# Side-chain choices in an antibody against a dephospho-CoA kinase

The target was the GTP-dependent dephospho-CoA kinase of *Pyrobaculum arsenaticum*, an enzyme of coenzyme A biosynthesis.

Target sequence: MTCYKLSRRRDLFAFPYPLTVWRDPPRSVEVVRDFVESYDIRHIYTVGDVVTRNFLEYGLAPTSVAVDEKTRRGIKVEGLGLYKRVIRVNNPPGYITEEAWAAVEEAVEGGVLIKVDGEEDMLSLAFIKLAPPRSVVAYGHYLGALVAIPVDWYRDSILRLFNYLEQCQQKA

Starting antibody Fv: VH: EVQLLESGGDLVQPGGSLRLSCAASGVKFWNGAMSWVRQAPGKGLEWVSAISGAGGRTFYADSVKGRFTISRDNSQNTLYLQMNSLRVEDTAVYICAKDAAHFTGYFDYWGQGTLVTVSS VL: DIQMTQSPSSLSASVGDRVTITCRASQGIQSSLAWFQQKPGKAPKSLIEFASHLETKVPTQFSGSGSGTDFTLTISSLQPEDFATYYCQQYDDYPYTFGGGTKVEIK

Modelled complex:
């Protein structure tokens, strides 16, 4: 997979795509649990420290996770020891680097913690592209909602966002 | 430390019933998926049944479907297996196992097991 | 159902030997494969998850490899405590299934 960077139409990347849950945890996690049990979802991928913490805390442990751990000063995600395979990547804001693609390619098989130096939010697009059938990719919306993308229903719609990315040279 | 302790194994006649329990301790969020696995004397491992963390999904091996019912009480951190219409081939040590993540089927913790003997 | 064919069914080895145990799945399971160790009268103990991820506190002589249908557990230098029966297990789909086991005995 090649490097991409966010170029234009940033508003479309911030759109609260289905499913968006406008509830505080634990209720937000409970809605996703009801969905994954009702629709035979096998894999859950979380992108971001807060969403990952909430899923682990409220008993919906993801298959693999991506975090940036900028929370040295206060926010701790407990339960990351569940993930025995740890991959560290550099991923500048607004980018999906080649090493981030490689990490997600491994992570969709399960049991992986991706630690991102930079920003992890664009990795949600990589997960949406690469996740197997019966997967949900969950991340936080900047207005405070939980977004949970069932890839069987919305992968193609979300992948149209790649039309607004540019290929890039990786910064190493 | 995570501990899984099974109980309720006994000697029963064919056609009888038995209820197994598995008490869990040492886990912070014991509403993950759980399974029963059995091992007949001198034989290998056989998966029997699984239940989701909230209890909304249950799964059974064909050999026990319709006769066994898995359930859980999350307020008591206890997993159950109701076994009806028992057969001689159900004789085994029944082992409680904890799934490592959401429906991964990989078991990170195992109990010691409880022996069920079905004989006439 | 996904059948797991494990070989050999038993082997004899000496301390310090390199031991290789194989599992083959009847269909592709990607990396959804675990290895367990079981000693007589004891519960199984997890060694490896996702085909190659070593569990916490498992000694480094154990390693796993493979993807798709063919998987290998390797014990690089057999220790006295490693004489046991080893099982592979797939968890790609229900019903979860185990290999028939490999008994590793002292020569």
């Amino acid at each position: 997979m090649t490097c991409y960077k966010l170029s234009r139409r940033r508003d479309l990347f911030a759109f609260p795509y289905p499913l968006t849950v406008w509830r505080d945890p634990p209720r937000s996690v409970e809605v996703v649990r009801d969905f994954v049990e009702s629709y035979d979802i096998r894999h859950i991928y979380t992108v971001g420290d807060v969403v990952t913490r909430n899923f682990l805390e409220y008993g919906l442990a993801p298959t693999s996770v991506a975090v940036d751990e900028k929370t040295r000063r206060g926010i701790k995600v407990e339960g990351l020891g569940l993930y025995k395979r740890v991959i560290r990547v550099n991923n500048p804001p607004g980018y999906i680097t080649e090493e981030a693609w490689a990490a997600v390619e491994e992570a969709v098989e399960g049991g992986v913690l991706i630690k991102v130096d930079g920003e992890e939010d664009m990795l949600s697009l990589a997960f949406i592209k690469l996740a197997p059938p019966r997967s949900v990719v969950a991340y936080g919306h900047y207005l405070g909602a939980l977004v949970a993308i069932p890839v069987d229903w919305y992968r193609d719609s979300i992948l149209r966002l790649f039309n607004y990315l540019e290929q890039c040279q990786q910064k190493a | 430390e995570v501990q899984l302790l099974e109980s309720g194994g006994d000697l029963v006649q064919p056609g009888g019933s038995l209820r197994l329990s598995c008490a869990a301790s040492g886990v912070k969020f014991w509403n993950g998926a759980m399974s029963w696995v059995r091992q007949a004397p001198g034989k290998g491992l056989e998966w029997v049944s699984a239940i989701s963390g909230a209890g909304g999904r249950t799964f059974y091996a064909d050999s026990v479907k319709g006769r066994f019912t898995i359930s859980r009480d999350n307020s008591q951190n206890t997993l159950y297996l109701q076994m009806n219409s028992l057969r001689v081939e159900d004789t085994a040590v029944y082992i409680c196992a904890k799934d490592a993540a959401h429906f991964t089927g990989y078991f990170d913790y195992w109990g010691q097991g409880t022996l069920v003997t079905v004989s006439s | 159902d996904i059948q797991m064919t494990q070989s050999p069914s038993s082997l004899s080895a000496s301390v310090g030997d390199r031991v290789t145990i194989t599992c083959r799945a009847s269909q592709g399971i990607q990396s959804s494969l675990a290895w367990f160790q079981q000693k007589p009268g004891k519960a199984p103990k997890s060694l490896i998850e996702f085909a190659s991820h070593l569990e916490t506190k498992v000694p480094t002589q154990f390693s796993g490899s493979g993807s798709g249908t063919d998987f290998t557990l390797t014990i690089s230098s057999l220790q006295p405590e490693d004489f046991a029966t080893y099982y592979c297990q797939q968890y790609d789909d229900y019903p979860y299934t185990f290999g028939g086991g490999t008994k590793v005995e002292i020569k």

The site combined helical residues, including Glu37 and Glu109, with loops around Arg42, Ala61 and Lys84. It offered charged side chains, small nonpolar surfaces and exposed backbone.

Antibody residues are marked VH or VL, unmarked residues belong to the target, and numbering is sequential along each chain. All structures and outcomes were computed, with nothing measured in a laboratory. Each mutant was compared with the parent sequence, meaning the best design up to that point.

## 1. VH Ser52Tyr and VL Phe50Leu

VH Ser52 had hydrogen-bonded to Glu37, while VL Phe50 lay against Gly110 and Gly111. With tyrosine and leucine in their places, the mutant ranked far worse and was dropped. It could not be placed reliably on the target, and this comparison could not separate the two substitutions.

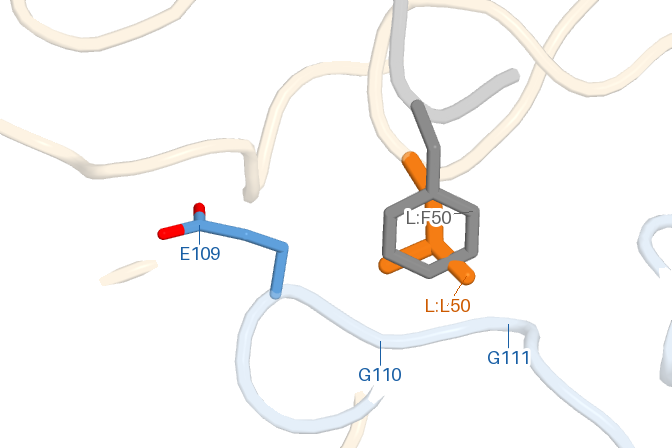
VL Phe50Leu is shown near Glu109, Gly110 and Gly111, with the old side chain gray, the new one orange and target residues blue. The close-ups each come from a single predicted structure, whose polar contacts are dashed; the text follows the consensus of the predictions, so the two can differ.

## 2. VL Phe50Leu

Here leucine alone replaced the ring beside Gly110 and Gly111. The mutant was a far poorer predicted binder, again with no dependable binding arrangement. This substitution was therefore enough to disrupt the starting model, though the contacts did not show why. The parent sequence stayed.

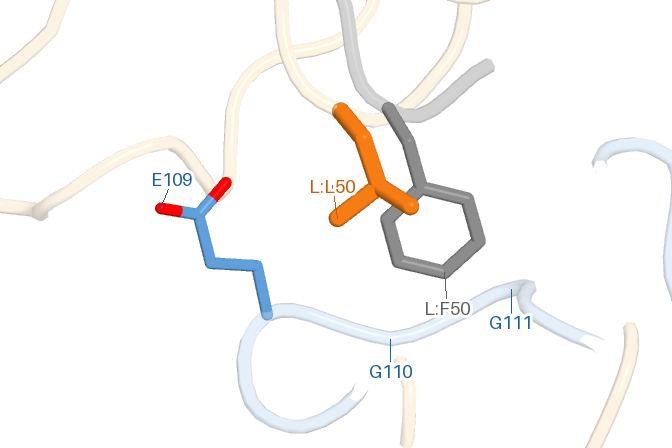
VL Phe50Leu appears beside Glu109, Gly110 and Gly111.

## 3. VH Asn31Ser and VH His102Tyr

VH Asn31 had only grazed Arg33, Tyr58 and Gly59. VH His102 had rested on Ile44 and hydrogen-bonded to the backbones of Ile41 and Ala61. The double mutant slightly outperformed the parent sequence in silico and replaced it.

VH Ser31 settled against Gly59, while VH Tyr102 contacted Arg33, Val36, Glu37 and Leu60 and hydrogen-bonded to Glu37. A ring tipped with a hydroxyl plausibly suited this partly nonpolar, partly charged patch, but either substitution could have supplied the small gain.

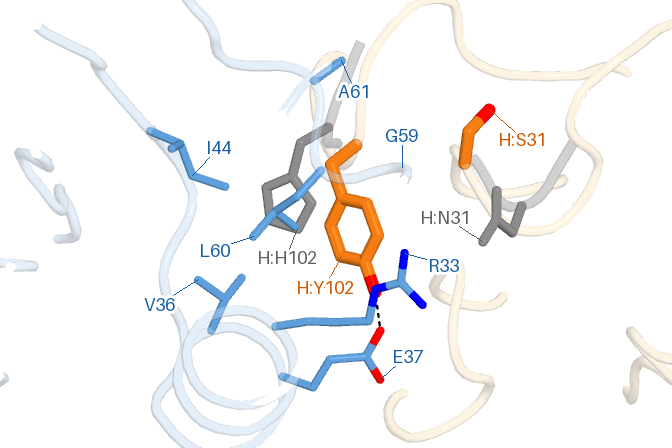
VH His102Tyr and VH Asn31Ser are drawn with target residues including Arg33, Glu37, Ile44 and Gly59.

## 4. VH Ser31Asn and VH Arg57Glu

VH Ser31 had touched Gly59, and VH Arg57 had lain against Glu37 and formed a salt bridge with Asp40. The mutant was expected to be a much weaker binder and was discarded.

No reliable complex emerged. Since asparagine had been workable at VH position 31 earlier, the likelier cause was the charge reversal, which would put a carboxylate beside acidic target residues.

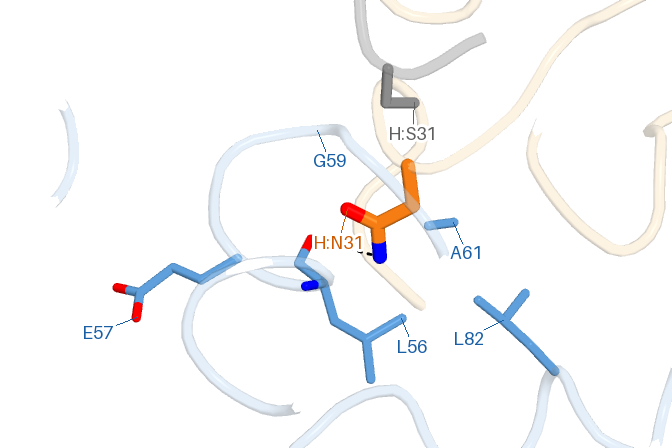
VH Ser31Asn is shown with Leu56, Glu57, Gly59, Ala61 and Leu82.

## 5. VH Gly32Tyr

VH Gly32 had made no lasting contact with the target. Tyrosine there gave a better predicted binder, which became the parent sequence.

The new ring leaned on Ala61. Nearby, VH Ser31 gained hydrogen bonds to the backbones of Leu56 and Ala61, and VH Lys28 formed a salt bridge with Glu57. Filling this space may have steadied the whole loop, outweighing the contacts lost between VH Ala54 and Glu37, VL Ser31 and Glu109, and VL Phe50 and Gly110.

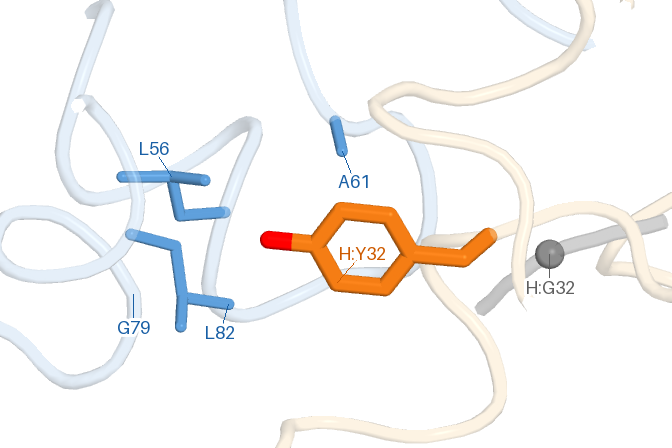
VH Gly32Tyr is seen among Leu56, Ala61, Gly79 and Leu82.

## 6. VH Tyr32Met

Methionine replaced the VH Tyr32 ring that rested on Ala61. The mutant underperformed severely in silico, with no trustworthy placement on the target, so tyrosine was retained. Hydrophobic bulk alone was apparently insufficient, perhaps because a flexible chain could not support the loop as a flat, rigid ring did.

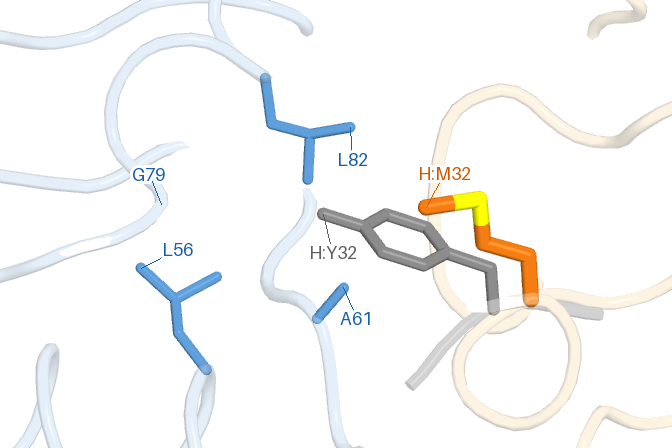
VH Tyr32Met is drawn with Leu56, Ala61, Gly79 and Leu82.

## 7. VH Ser31Gln, VL Phe50Lys and VL Asp93Val

VH Ser31 had hydrogen-bonded to the backbones of Leu56, Gly59 and Ala61. VL Phe50 now lay against Glu109, and VL Asp93 only brushed Arg42. This combination ranked far worse and was set aside.

VH Gln31 lost the hydrogen bond to Gly59, VL Lys50 made only glancing contacts, and VL Val93 remained peripheral. The salt bridges from VH Lys28 to Glu57 and VH Arg57 to Asp40 also disappeared. Glutamine may have been too long for a position so close to target backbone, although its effect was not isolated.

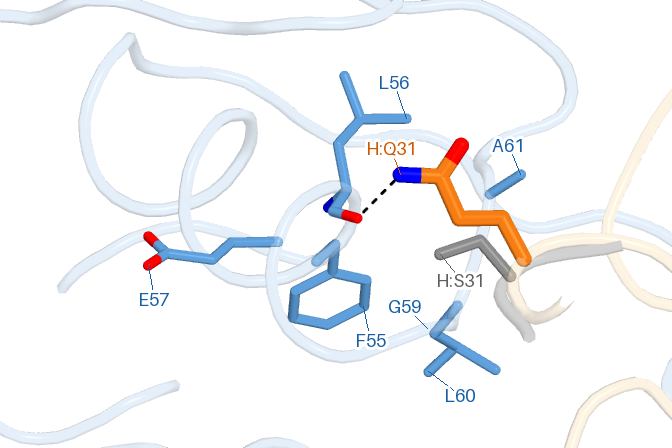
VH Ser31Gln is shown along the target segment from Phe55 to Ala61.

## 8. VL Phe50Lys, VL Thr56Tyr and VL Asp92Tyr

VL Phe50 had contacted Glu109, VL Thr56 had touched Lys84, and VL Asp92 had made a backbone hydrogen bond to Arg42. The mutant ranked about level with the parent sequence, which was kept.

Each new residue preserved the old contact, and VL Tyr92 added a backbone hydrogen bond to Arg134. Such bonds can survive a change of side chain. Elsewhere, VL Glu49 gained a salt bridge with Arg85 while VH Arg57 lost its bridge with Asp40, so gains and losses may have cancelled.

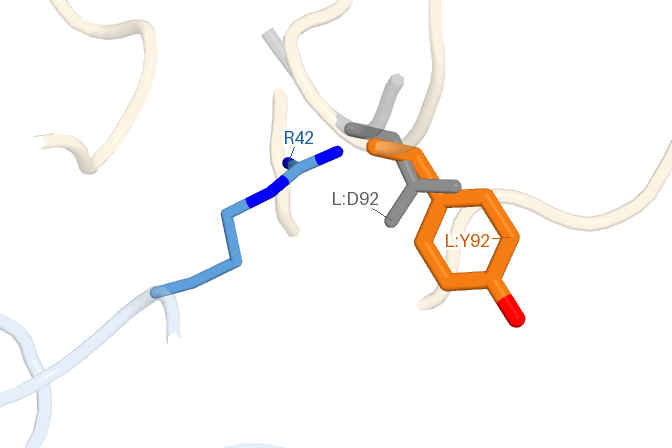
VL Asp92Tyr appears next to Arg42.

## 9. VH Tyr109Asp and VL Phe50Lys

VH Tyr109 had lain against Lys84 and hydrogen-bonded to it, while VL Phe50 touched Glu109. A poorer predicted binder resulted, and neither substitution was kept.

VL Lys50 still reached Glu109, but VH Asp109 had no persistent target contact. Because VL Lys50 had been tolerated in mutant 8, removal of the tyrosine was the likelier cause. Aspartate complemented Lys84 in charge but was probably too short to reach it.

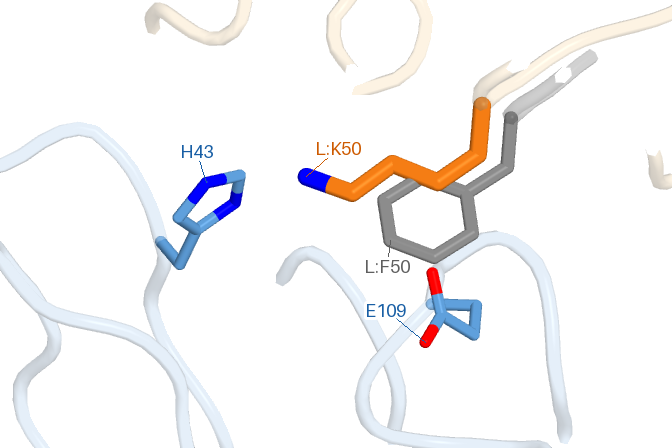
VL Phe50Lys is drawn beside His43 and Glu109.

## 10. VH Val27Phe, VH Ala54Ser and VL Phe50Ala

VH Val27 had skimmed Glu78 and Leu82, VH Ala54 had grazed Arg33 and Glu37, and VL Phe50 had rested on Glu109. The mutant was expected to be a stronger binder, and all three substitutions were carried forward.

VH Ser54 hydrogen-bonded to Glu37, VH Phe27 scarcely reached Leu82, and VL Ala50 maintained contact with Glu109. Pairing a hydroxyl with a carboxylate was a plausible source of the gain, but the credit belonged to the set. In this background, VL position 50 did not need a ring.

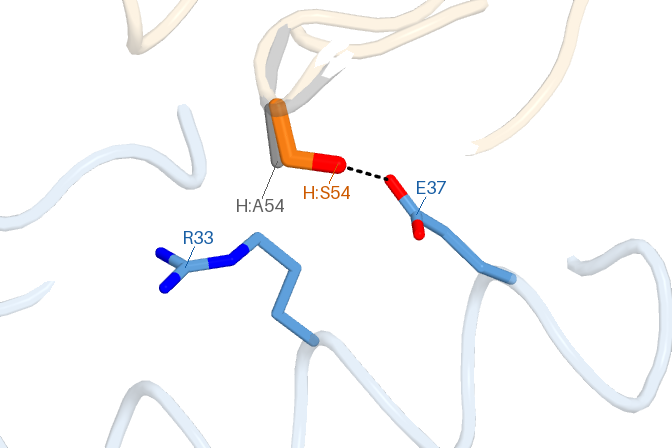
VH Ala54Ser is shown with Arg33 and Glu37.

## 11. VH Thr104His

VH Thr104 had sat against His43. With histidine there, the mutant ranked better and became the parent sequence.

VH His104 contacted Thr63 instead. Its neighbor VH Phe103 gained contacts with Val36 and Arg42, while VH Tyr102 let go of Val36. The larger side chain may have helped partly by reseating the surrounding loop.

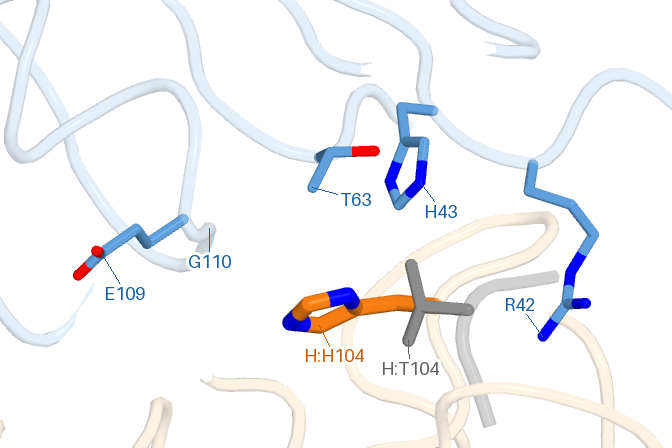
VH Thr104His is seen among Arg42, His43, Thr63, Glu109 and Gly110.

## 12. VH Phe103Val

Valine replaced the VH Phe103 ring that lay on Val36 and Arg42. Predicted binding was essentially unchanged, and phenylalanine stayed.

VH Val103 touched Arg42 and Ile44, suggesting that a smaller nonpolar group could also serve. Among other shifts, Lys84 lost its hydrogen bond with VH Tyr109 but gained a salt bridge with VH Asp108, possibly an even trade.

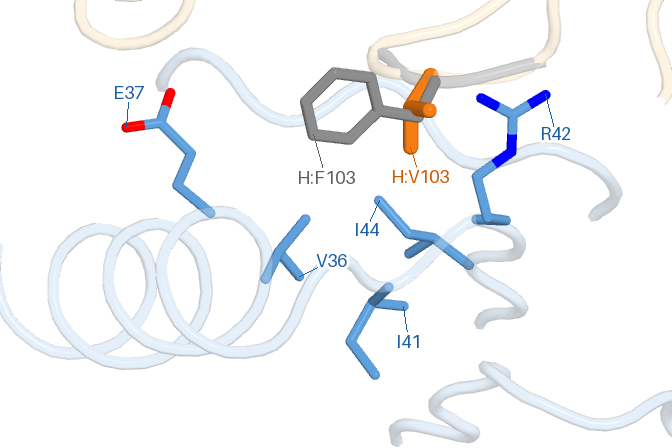
VH Phe103Val is drawn with Val36, Glu37, Ile41, Arg42 and Ile44.

## 13. VH Tyr102Trp and VH Phe103Trp

VH Tyr102 had contacted Arg33, Gly59 and Leu60 and hydrogen-bonded to Glu37 and Ala61, while VH Phe103 touched Val36 and Arg42. The mutant underperformed in silico and was not retained.

VH Trp102 kept the backbone bond with Ala61 but lost the hydrogen bond to Glu37, and VH Trp103 touched only Arg42. VH Arg57 also shifted away from Glu37. The missing hydroxyl, crowding by adjacent indoles, or both could have been responsible.

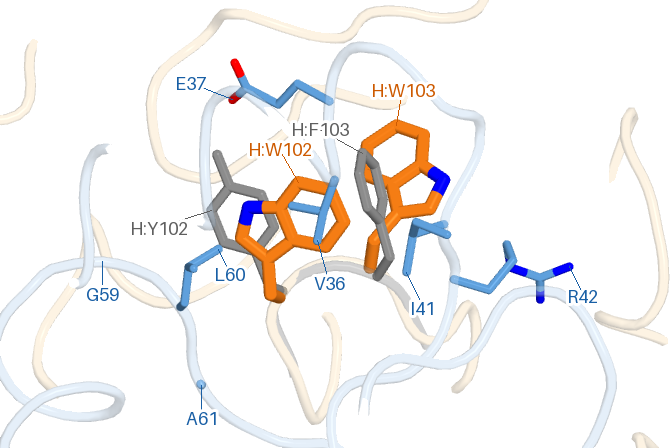
VH Tyr102Trp and VH Phe103Trp appear with target residues including Val36, Glu37, Arg42 and Leu60.

## 14. VL Glu49Leu

The framework residue VL Glu49 had only brushed Glu109, Gly110 and Gly111. The leucine mutant ranked about the same, leaving the parent sequence in place.

VL Leu49 remained marginal, which probably explained the tolerance. VL His53 lost its contact with Arg85 and its hydrogen bond to Glu109, and VL Asp93 its salt bridge with Arg42, while VH His104 reached Gly110.

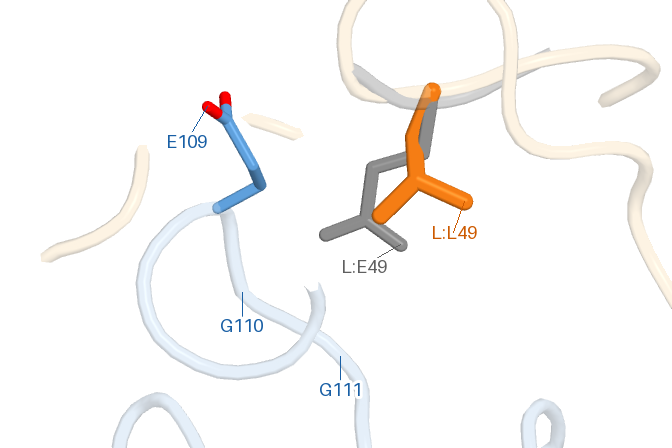
VL Glu49Leu is shown near Glu109, Gly110 and Gly111.

## The resulting design and what the predictions favored

Mutant 11 was the best overall and ranked far better than the start. It carried Val27Phe, Asn31Ser, Gly32Tyr, Ala54Ser, His102Tyr and Thr104His in VH, and Phe50Ala in VL.

Final sequence: VH: EVQLLESGGDLVQPGGSLRLSCAASGFKFWSYAMSWVRQAPGKGLEWVSAISGSGGRTFYADSVKGRFTISRDNSQNTLYLQMNSLRVEDTAVYICAKDAAYFHGYFDYWGQGTLVTVSS VL: DIQMTQSPSSLSASVGDRVTITCRASQGIQSSLAWFQQKPGKAPKSLIEAASHLETKVPTQFSGSGSGTDFTLTISSLQPEDFATYYCQQYDDYPYTFGGGTKVEIK

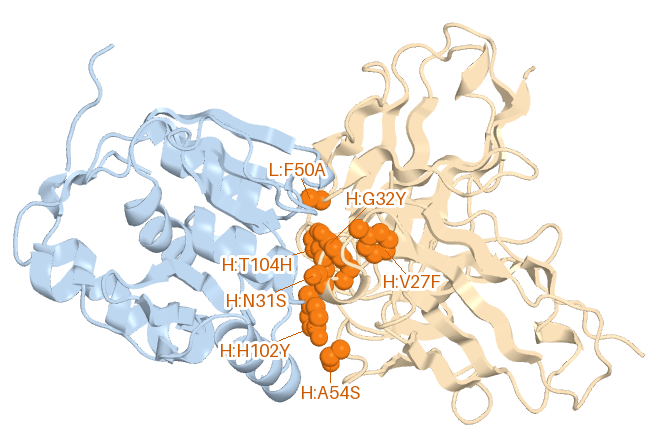
The whole final complex is shown with the target pale blue, the antibody pale orange and side chains that differ from the start as orange spheres.

The clearest predicted preferences, each isolated by a single substitution, were VH Tyr32 against Ala61 and VH His104 against Thr63. The favored design also placed a small VH Ser31 against target backbone and surrounded Glu37 with hydroxyls from VH Ser52, VH Ser54 and VH Tyr102, alongside the positive VH Arg57. VH Tyr109 and VL Glu55 engaged Lys84, while the VL loop spanning positions 91 to 96 held Arg42.

The predictions left room for phenylalanine or valine at VH position 103 and glutamate or leucine at VL position 49. They disfavored VH Met32 and, in the starting background, VL Leu50. Less directly, combined substitutions argued against an acid at VH position 57 or 109, glutamine at VH position 31, and paired tryptophans at VH positions 102 and 103.